# Notes on an Antibody Interface: Covering a Two-Helix Face

## The surface to cover

The target is a DUF559 domain-containing protein from a Flavobacteriaceae bacterium. The binder covers a face made mostly of two helical stretches. The first runs from about Gln6 to Val18 and offers greasy residues (Leu9, Ile12, Leu13, Leu14) alongside charged ones (Lys10, Lys16, Glu17). The second runs from Glu93 to Lys101, with Glu93, Glu94 and Leu97 exposed. Arg4, Glu19, Ile91 and Thr92 sit in nearby loops.

The binder is an antibody Fv with two chains, VH and VL, each numbered sequentially from its first residue. Every verdict on binding here is a forecast that rests on scoring a modelled interface; the structures are computed too, and nothing has been measured.

Target sequence: MRNRSQLELKFILLWKEVEGQPLCEEHRFHEKRKWRFDFAHIEAKVAIEIEGGIWNQSRHTKAVGYIKDCEKYNTALFNGWAVIRLPSHWITEEVLLSVKKLIEERCQTSTQNTGQAP

Starting design: VH: EVQLVESGGGLVQPGGSLRLSCSASGFTFSLYKMHWVRQVPGKGLVWISFTNDNGSKTAYADSVRGRFIISRDNAKNTLYLEMNNLRGEDTAVYYCARLFSLKNDWGQGTLVTVSS VL: DIQLTQSPDSLAVSLGERATINCKSSQSLLSDDTGYNYLNWYQQRPGQPPRLLIHWGSTRASGVPDRFSGSGFGTDFTLTITSLQAEDVAIYYCQQTWSRTYTFGQGTKLEIK

The two are predicted to dock like this:
């Protein structure tokens, strides 16, 4: 039994329904920092972050968290990651289908650009 | 406003063919896999077929495999069911459906009657 | 192929009372990752297309009254309708979404006694 939030469970269920690609959970993308993505497609470098539990935080705590998020996600971008951040209202079939297509497009582009065989 | 409108039903003789259409509006049709489900009048729902978003993957119930062909034209927002070698047991109302947990939509159905 | 068997085939229940409909799957519909089940319930009133009531075994679809509830685990599932109302006269179907071949149960007809 895994310790997941209700929003993560909703994502997993919907991701199966849209027939999304296999994803790694709690993927570390940095050699030294303890940063993890909730879900990641490594080949496509697409990450999905489920955004929950921030609504009750103080103004100070929100500012510190924002700065930490900027560092994490800017670093991910510099390492070639597309990071999709999903608050509860955006965990929907339409949004997840769009993420699925992004993964498909990046896999096709990566194969063409590298010239490497699959 | 989501709408699914089936058409092309009618009376056909056994061994005949018929092509059903389903016109979709109110959502981005090309993103979604789509299904056909049928219901013999007074009887239960029977899943028939699906096609994925671009038509590259399909599946069929055993009762129609090899006789029915599902397809789609995303430029026309239209789902199709080509029915061949029709039998009396194919007599039913045919529904076009989007069958996701948060996006669940059905047409009103079109009646196909297979009778001599 | 996953087979779904509902029981009873029909039932009659007095207004305001509780109705219980069962669905048994030939194999487990459990999502191991989440603990939810890939099992839906539909209502079909006379002359209308089906309406989704419950998805993921126990989650009510938007706009469905809370007198409808789904429960069960693995292979055995139950739809419960409390405080039965006249508009609840319909045929109820379970459906699996564990596989791509979304099969339905045979249906259960609910009538007012």
């Amino acid at each position: 039994m895994r310790n997941r939030s209700q929003l993560e469970l909703k994502f997993i269920l919907l991701w199966k329904e849209v027939e999304g690609q296999p994803l790694c959970e709690e993927h570390r993308f940095h050699e030294k920092r303890k940063w993890r993505f909730d879900f990641a497609h490594i080949e496509a470098k697409v990450a999905i972050e489920i955004e929950g539990g921030i609504w009750n935080q103080s103004r100070h705590t929100k500012a510190v968290g924002y700065i930490k998020d900027c560092e994490k996600y800017n670093t991910a971008l510099f390492n070639g990651w597309a990071v999709i951040r999903l608050p509860s209202h955006w965990i929907t079939e339409e949004v997840l289908l769009s993420v699925k297509k992004l993964i498909e497009e990046r896999c096709q582009t990566s194969t063409q650009n590298t010239g490497q065989a699959p | 406003e989501v709408q699914l409108v089936e058409s092309g039903g009618g009376l056909v003789q056994p061994g005949g063919s018929l092509r059903l259409s389903c016109s979709a509006s109110g959502f981005t049709f090309s993103l979604y896999k789509m299904h056909w489900v049928r219901q013999v009048p007074g009887k239960g729902l029977v899943w028939i077929s699906f096609t994925n978003d671009n038509g590259s993957k399909t599946a069929y119930a055993d009762s129609v495999r090899g006789r029915f062909i599902i397809s789609r034209d995303n430029a026309k927002n239209t789902l199709y069911l080509e029915m061949n070698n029709l039998r009396g047991e194919d007599t039913a109302v045919y529904y076009c459906a989007r069958l996701f947990s948060l996006k669940n939509d059905w047409g009103q159905g079109t009646l196909v009657t297979v009778s001599s | 192929d996953i087979q779904l068997t509902q029981s009873p085939d029909s039932l009659a229940v007095s207004l305001g009372e509780r109705a219980t409909i069962n669905c048994k799957s030939s194999q487990s519909l459990l999502s191991d990752d989440t603990g939810y089940n890939y099992l839906n319930w539909y209502q079909q009133r006379p002359g209308q297309p089906p309406r989704l009531l419950i998805h993921w075994g126990s989650t009510r679809a938007s706009g469905v009254p809370d007198r409808f509830s789904g429960s069960g685990f693995g292979t055995d599932f139950t739809l419960t309708i409390t405080s039965l109302q006249a508009e609840d006269v319909a045929i109820y179907y379970c459906q699996q979404t564990w596989s791509r071949t979304y099969t339905f149960g045979q249906g259960t007809k609910l009538e007012i006694k």

In the starting model, VH reaches Glu17, Glu93 and Lys101, while VL lies along the first helix. Each round tries one or two mutations on the current lead, which at first is this starting design.

## CDR-H3 and CDR-L1 on the two helices

Round 1 pairs VH leucine 102 to isoleucine, in CDR-H3, with VL tyrosine 36 to arginine, in CDR-L1. Leu102 packs against the target's Leu14 and Glu93, and its backbone hydrogen-bonds to Glu93. Tyr36 hydrogen-bonds to Gln6 and packs on Leu9 and Leu13. Together the mutations are predicted to strongly destabilize the complex, so the current lead stays. The model does not place either new residue reliably. Arginine probably suits the greasy Leu9 and Leu13 poorly, but the pair cannot be split into separate effects.

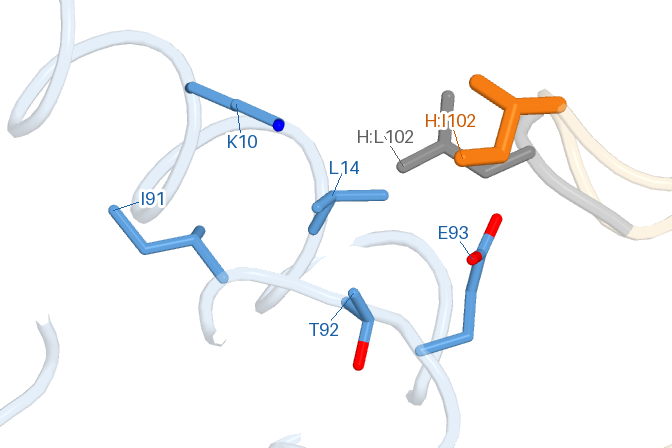
VH leucine 102 to isoleucine, with the variant laid onto the earlier design's pose, near target Leu14 and Glu93; the old side chain is gray, the new one orange and the target's residues blue. Dashes in these pictures mark polar contacts in a single prediction; the text goes by what most predictions agree on, which may be fewer bonds.

Round 2 makes a single mutation in CDR-H3, VH serine 101 to glycine. The serine's side chain hydrogen-bonds to Glu17, and its backbone does so to Glu17 and Glu93. The mutation is predicted to strongly destabilize the complex, and the lead is unchanged. Glycine's position is uncertain in the model, but it has no side chain to replace serine's hydroxyl, which likely matters beside Glu17.

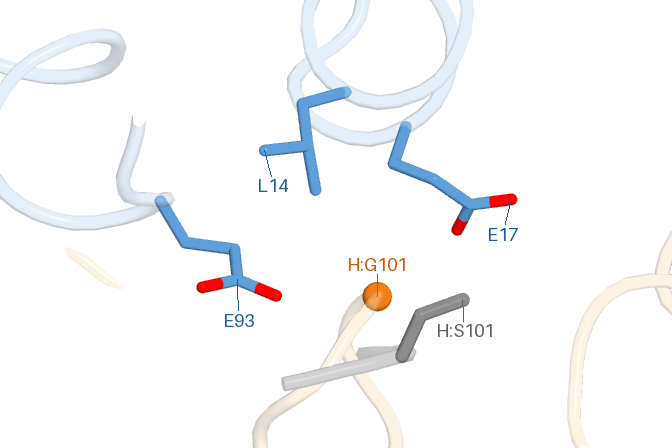
VH serine 101 to glycine, with target Leu14, Glu17 and Glu93.

Round 3 combines VH lysine 103 to asparagine, in CDR-H3, with VL threonine 34 to lysine, in CDR-L1. Lys103 packs on Glu93 and hydrogen-bonds to it through its backbone; Thr34 packs on Leu9, Ile12 and Leu13. The pair is predicted to leave stability about where it was, and neither mutation is kept. Asn103 retains the backbone bond and adds a side-chain hydrogen bond to Glu93, whereas Lys34 holds no lasting contact. Gains and losses may simply offset each other.

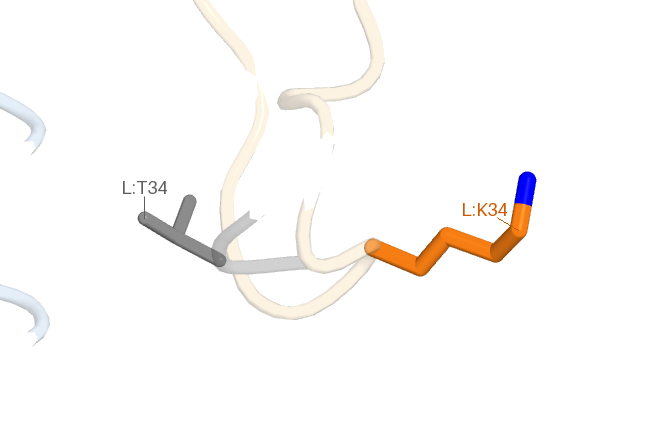
VL threonine 34 to lysine, with the old binder laid onto the new pose; no target residue is close enough to be drawn.

## The VL loops and the edge of CDR-H1

Round 4 changes two VL residues: tryptophan 56 to asparagine in CDR-L2 and arginine 100 to glutamine in CDR-L3. Trp56 packs over Lys10, Leu13 and Leu14 and hydrogen-bonds to Glu17, while Arg100 forms a salt bridge with Glu19. The double mutant is predicted to strongly destabilize the complex, and the lead stands. Neither replacement settles into a trustworthy position. Asparagine is much smaller than tryptophan and glutamine carries no charge, so both swaps plausibly contribute, in unknown shares.

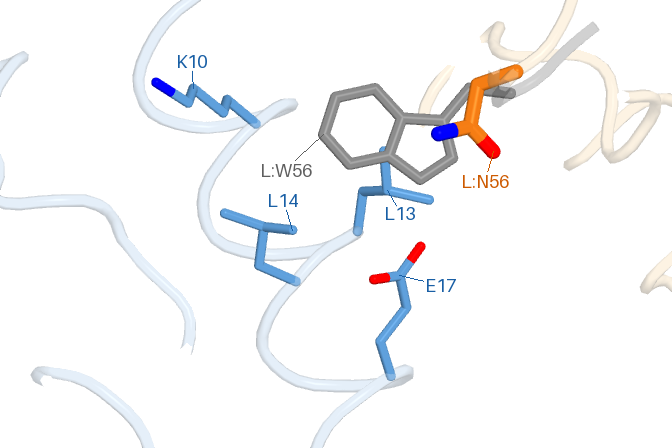
VL tryptophan 56 to asparagine, with target Lys10, Leu13, Leu14 and Glu17.

Round 5 turns to the edge of CDR-H1 with VH threonine 28 to alanine. Thr28 only grazes Glu94. The mutation is predicted to be essentially neutral, and it is not carried forward. Alanine makes no stable contact, which fits a position that contributed little to begin with.

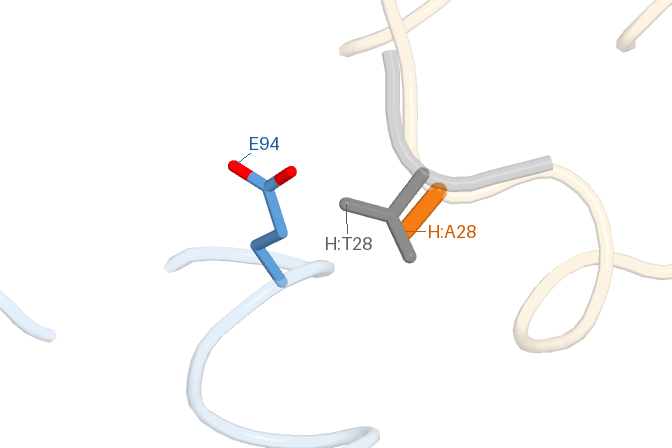
VH threonine 28 to alanine, with target Glu94.

Round 6 returns to CDR-L1 with VL tyrosine 36 to lysine, alone this time. The tyrosine bonds to Gln6 and packs on Leu9 and Leu13. Its replacement is predicted to destabilize the complex, so the lead keeps Tyr36. Lysine still packs on Leu13 but loses Gln6 and Leu9, probably because a flexible charged chain is a poor stand-in for a ring with a hydroxyl.

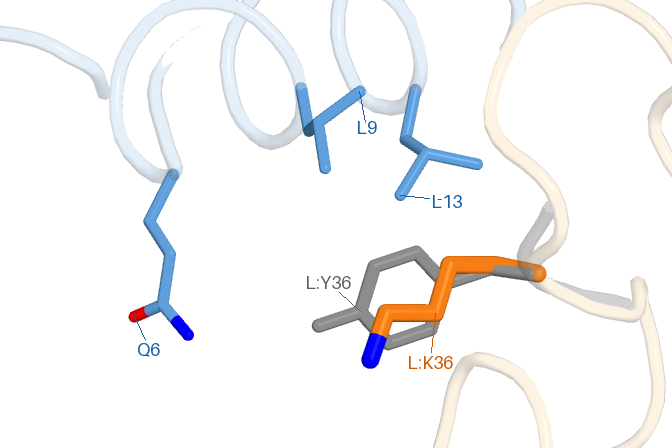
VL tyrosine 36 to lysine, with target Gln6, Leu9 and Leu13.

Round 7 makes VL tryptophan 98 to isoleucine in CDR-L3. The only contact listed for Trp98 is a backbone hydrogen bond to Lys16. Predicted stability nonetheless falls steeply, and the lead does not change. The new residue's placement is unclear. Since a side-chain swap need not remove a backbone bond, the contacts do not explain the size of this effect.

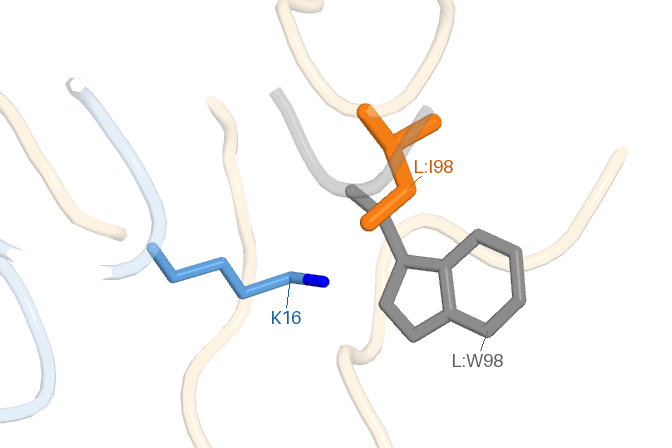
VL tryptophan 98 to isoleucine, with target Lys16.

## VH beside Glu93 and Lys101, VL near Arg4

Round 8 pairs two VH mutations, leucine 31 to lysine in CDR-H1 and phenylalanine 100 to glutamate in CDR-H3. Leu31 packs on Lys101; Phe100 packs on Glu17, Val18 and Glu93. The combination is predicted to strongly destabilize the complex, and it is dropped. The model gives no dependable position for either residue. Like charges may be part of the trouble, with lysine facing Lys101 and glutamate facing Glu17 and Glu93.

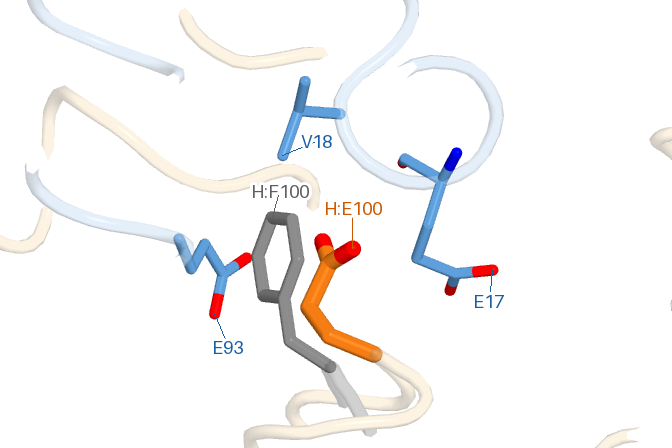
VH phenylalanine 100 to glutamate, with target Glu17, Val18 and Glu93.

Round 9 joins VH lysine 103 to asparagine, seen before, with VL aspartate 33 to leucine in CDR-L1. Lys103 contacts Glu93 as described, and Asp33 hydrogen-bonds to Arg4 through its backbone. The pair is predicted to stabilize the complex and becomes the current lead, so both mutations are carried forward. Asn103 bonds to Glu93 through backbone and side chain. Leu33 keeps the backbone bond to Arg4 and also packs on Ile12, a plausible greasy match, though the gain belongs to the pair.

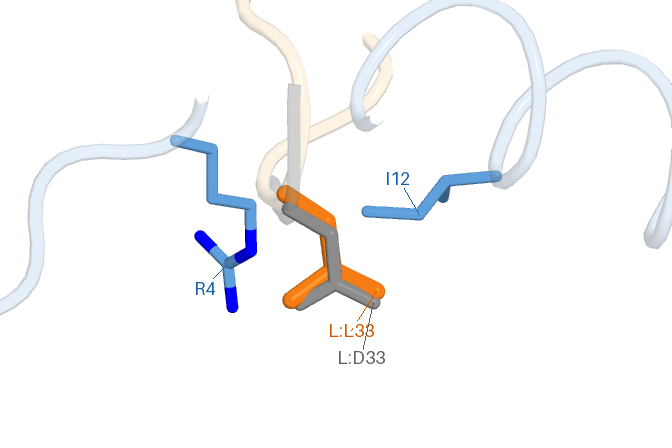
VL aspartate 33 to leucine, with target Arg4 and Ile12.

Round 10 revisits two VH positions: leucine 31 to serine and phenylalanine 100 to leucine. In the new lead, Leu31 packs on Glu94 and Lys101, and Phe100 still covers Glu17, Val18 and Glu93. Again the double change is predicted to strongly destabilize the complex, and the lead holds. Neither new side chain can be placed with confidence. Both are smaller than what they replace, so lost packing is a reasonable guess, but the two effects remain tangled.

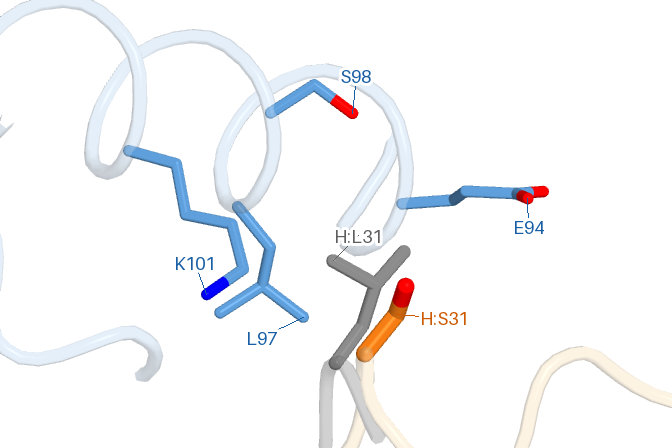
VH leucine 31 to serine, with the variant laid onto the earlier design's pose, near target Glu94, Leu97, Ser98 and Lys101.

Round 11 tests VL tyrosine 36 to threonine. Tyr36 still bonds to Gln6 and packs on Leu9 and Leu13. The mutation is predicted to destabilize the complex, and Tyr36 stays. Thr36 reaches only Leu13; nearby, Leu33 and Thr34 lose Ile12, and Tyr38 loses Leu13. Threonine is probably too small to replace the ring.

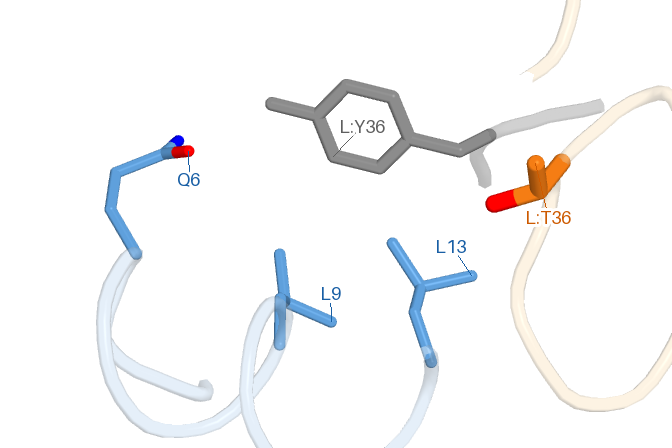
VL tyrosine 36 to threonine, with target Gln6, Leu9 and Leu13.

Round 12 isolates one position with VH phenylalanine 100 to isoleucine. The ring packs on Glu17, Val18 and Glu93. By itself this mutation is predicted to strongly destabilize the complex, leaving the lead as it is. The isoleucine is not confidently positioned. Because it is also greasy, hydrophobicity alone seems insufficient here; the size or aromatic character of phenylalanine likely counts.

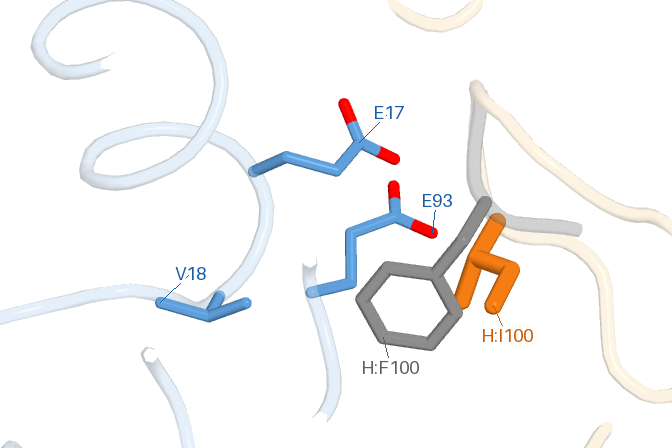
VH phenylalanine 100 to isoleucine, with target Glu17, Val18 and Glu93.

## CDR-L1 along the first helix

Round 13 makes VL threonine 34 to phenylalanine. Thr34 packs on Leu9, Ile12 and Leu13. The change is predicted to destabilize the complex and is not kept. Phe34 finds no lasting contact, and hydrogen bonds from Leu33 to Arg4, Trp56 to Glu17 and Trp98 to Lys16 disappear. The bulky ring may fit badly among its neighbours.

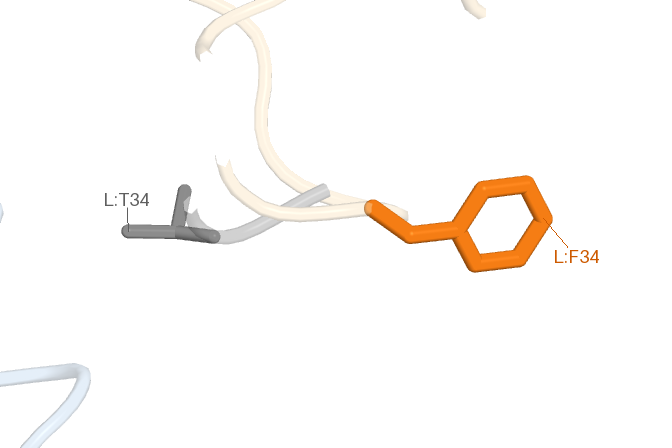
VL threonine 34 to phenylalanine, with the old binder laid onto the new pose; no target residue is close enough to be drawn.

Round 14 makes VL serine 31 to valine. Ser31 makes only marginal contact with Leu13. The mutation is predicted to stabilize the complex, and Val31 joins the current lead. It packs on Leu13 and Lys16, while Tyr38 gains a side-chain hydrogen bond to the backbone of Leu13. Some contacts to Ile12 and Glu17 are lost. A greasy side chain beside Leu13 is the likely benefit.

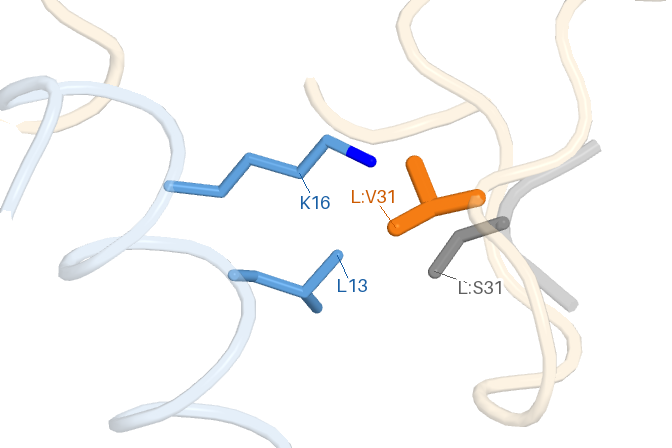
VL serine 31 to valine, with target Leu13 and Lys16.

Round 15 combines VH asparagine 103 to arginine with VL threonine 34 to alanine. Asn103 bonds twice to Glu93, and Thr34 packs on Leu9 and Leu13. The pair is predicted to strongly destabilize the complex, and the lead is retained. Arg103 packs on Glu93 and forms a salt bridge with Glu94, but the hydrogen bonds to Glu93 are gone; Ala34 scarcely meets Leu9. The new salt bridge evidently does not compensate, and the contacts do not fully show why.

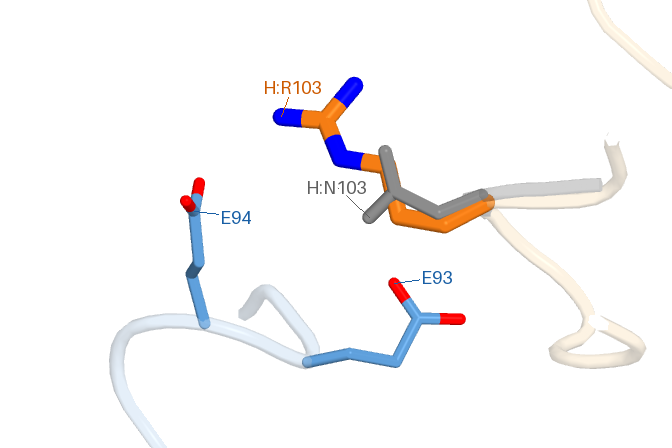
VH asparagine 103 to arginine, with target Glu93 and Glu94.

Round 16 pairs VL threonine 34 to tyrosine with VL tyrosine 38 to glycine. Thr34 packs on Leu9 and Leu13; Tyr38 packs on Leu13, Lys16 and Glu17 and bonds to the backbone of Leu13. Together they are predicted to destabilize the complex, so neither is adopted. Tyr34 does pack on Ile12 and Leu13, but Gly38 touches nothing steadily. Losing the whole Tyr38 side chain is a likely cost, though the pair leaves its share open.

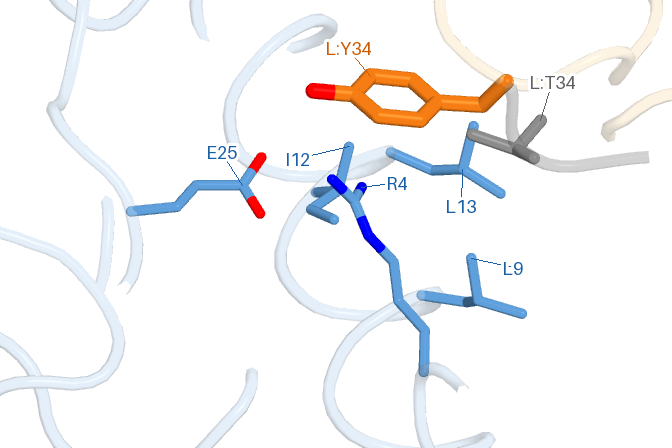
VL threonine 34 to tyrosine, with target Arg4, Leu9, Ile12, Leu13 and Glu25.

The best design overall is therefore the lead from round 14, carrying VH Asn103, VL Leu33 and VL Val31. It is predicted to be far more stable in complex than the starting design.

Final design: VH: EVQLVESGGGLVQPGGSLRLSCSASGFTFSLYKMHWVRQVPGKGLVWISFTNDNGSKTAYADSVRGRFIISRDNAKNTLYLEMNNLRGEDTAVYYCARLFSLNNDWGQGTLVTVSS VL: DIQLTQSPDSLAVSLGERATINCKSSQSLLVDLTGYNYLNWYQQRPGQPPRLLIHWGSTRASGVPDRFSGSGFGTDFTLTITSLQAEDVAIYYCQQTWSRTYTFGQGTKLEIK

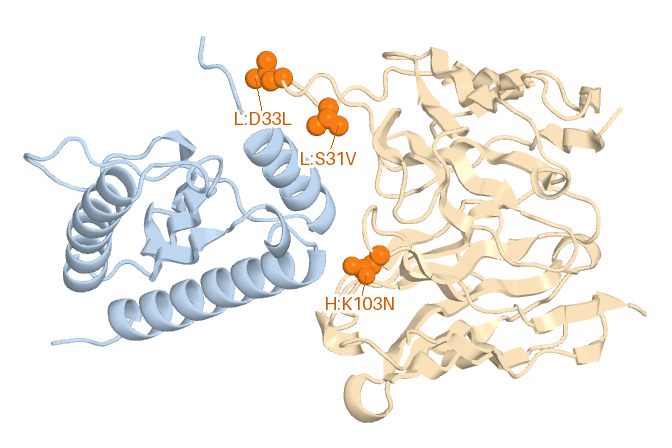
The whole final complex, with the target pale blue, the binder pale orange and the side chains that differ from the start shown as orange spheres.

## What this target wants from a binder

The predictions favor a VH loop that holds Glu17 and Glu93 closely. Position 100 wants phenylalanine: isoleucine alone fails badly, and leucine and glutamate fail in pairs. Position 101 wants serine's small hydroxyl rather than glycine. At 103, asparagine appears in the improved pair, while arginine appears in a poor one, so a salt bridge to Glu94 is no safe substitute for bonding to Glu93.

On VL, the first helix favors greasy and aromatic side chains. Tyrosine is preferred at 36 over lysine or threonine, and valine over serine at 31. Leucine at 33 looks promising, but only as part of a pair. Position 34 is best left as threonine: phenylalanine hurts, and no other replacement brings a gain, though those were tested only in pairs. Tryptophan at 98 matters for reasons the contacts leave open.

Trp56, Tyr38 and Arg100 on VL, and Leu31 and Leu102 on VH, changed only in company, so keeping them is the cautious choice. What to avoid is shrinking the large side chains at the core, placing charge against the leucines, or setting like charges face to face.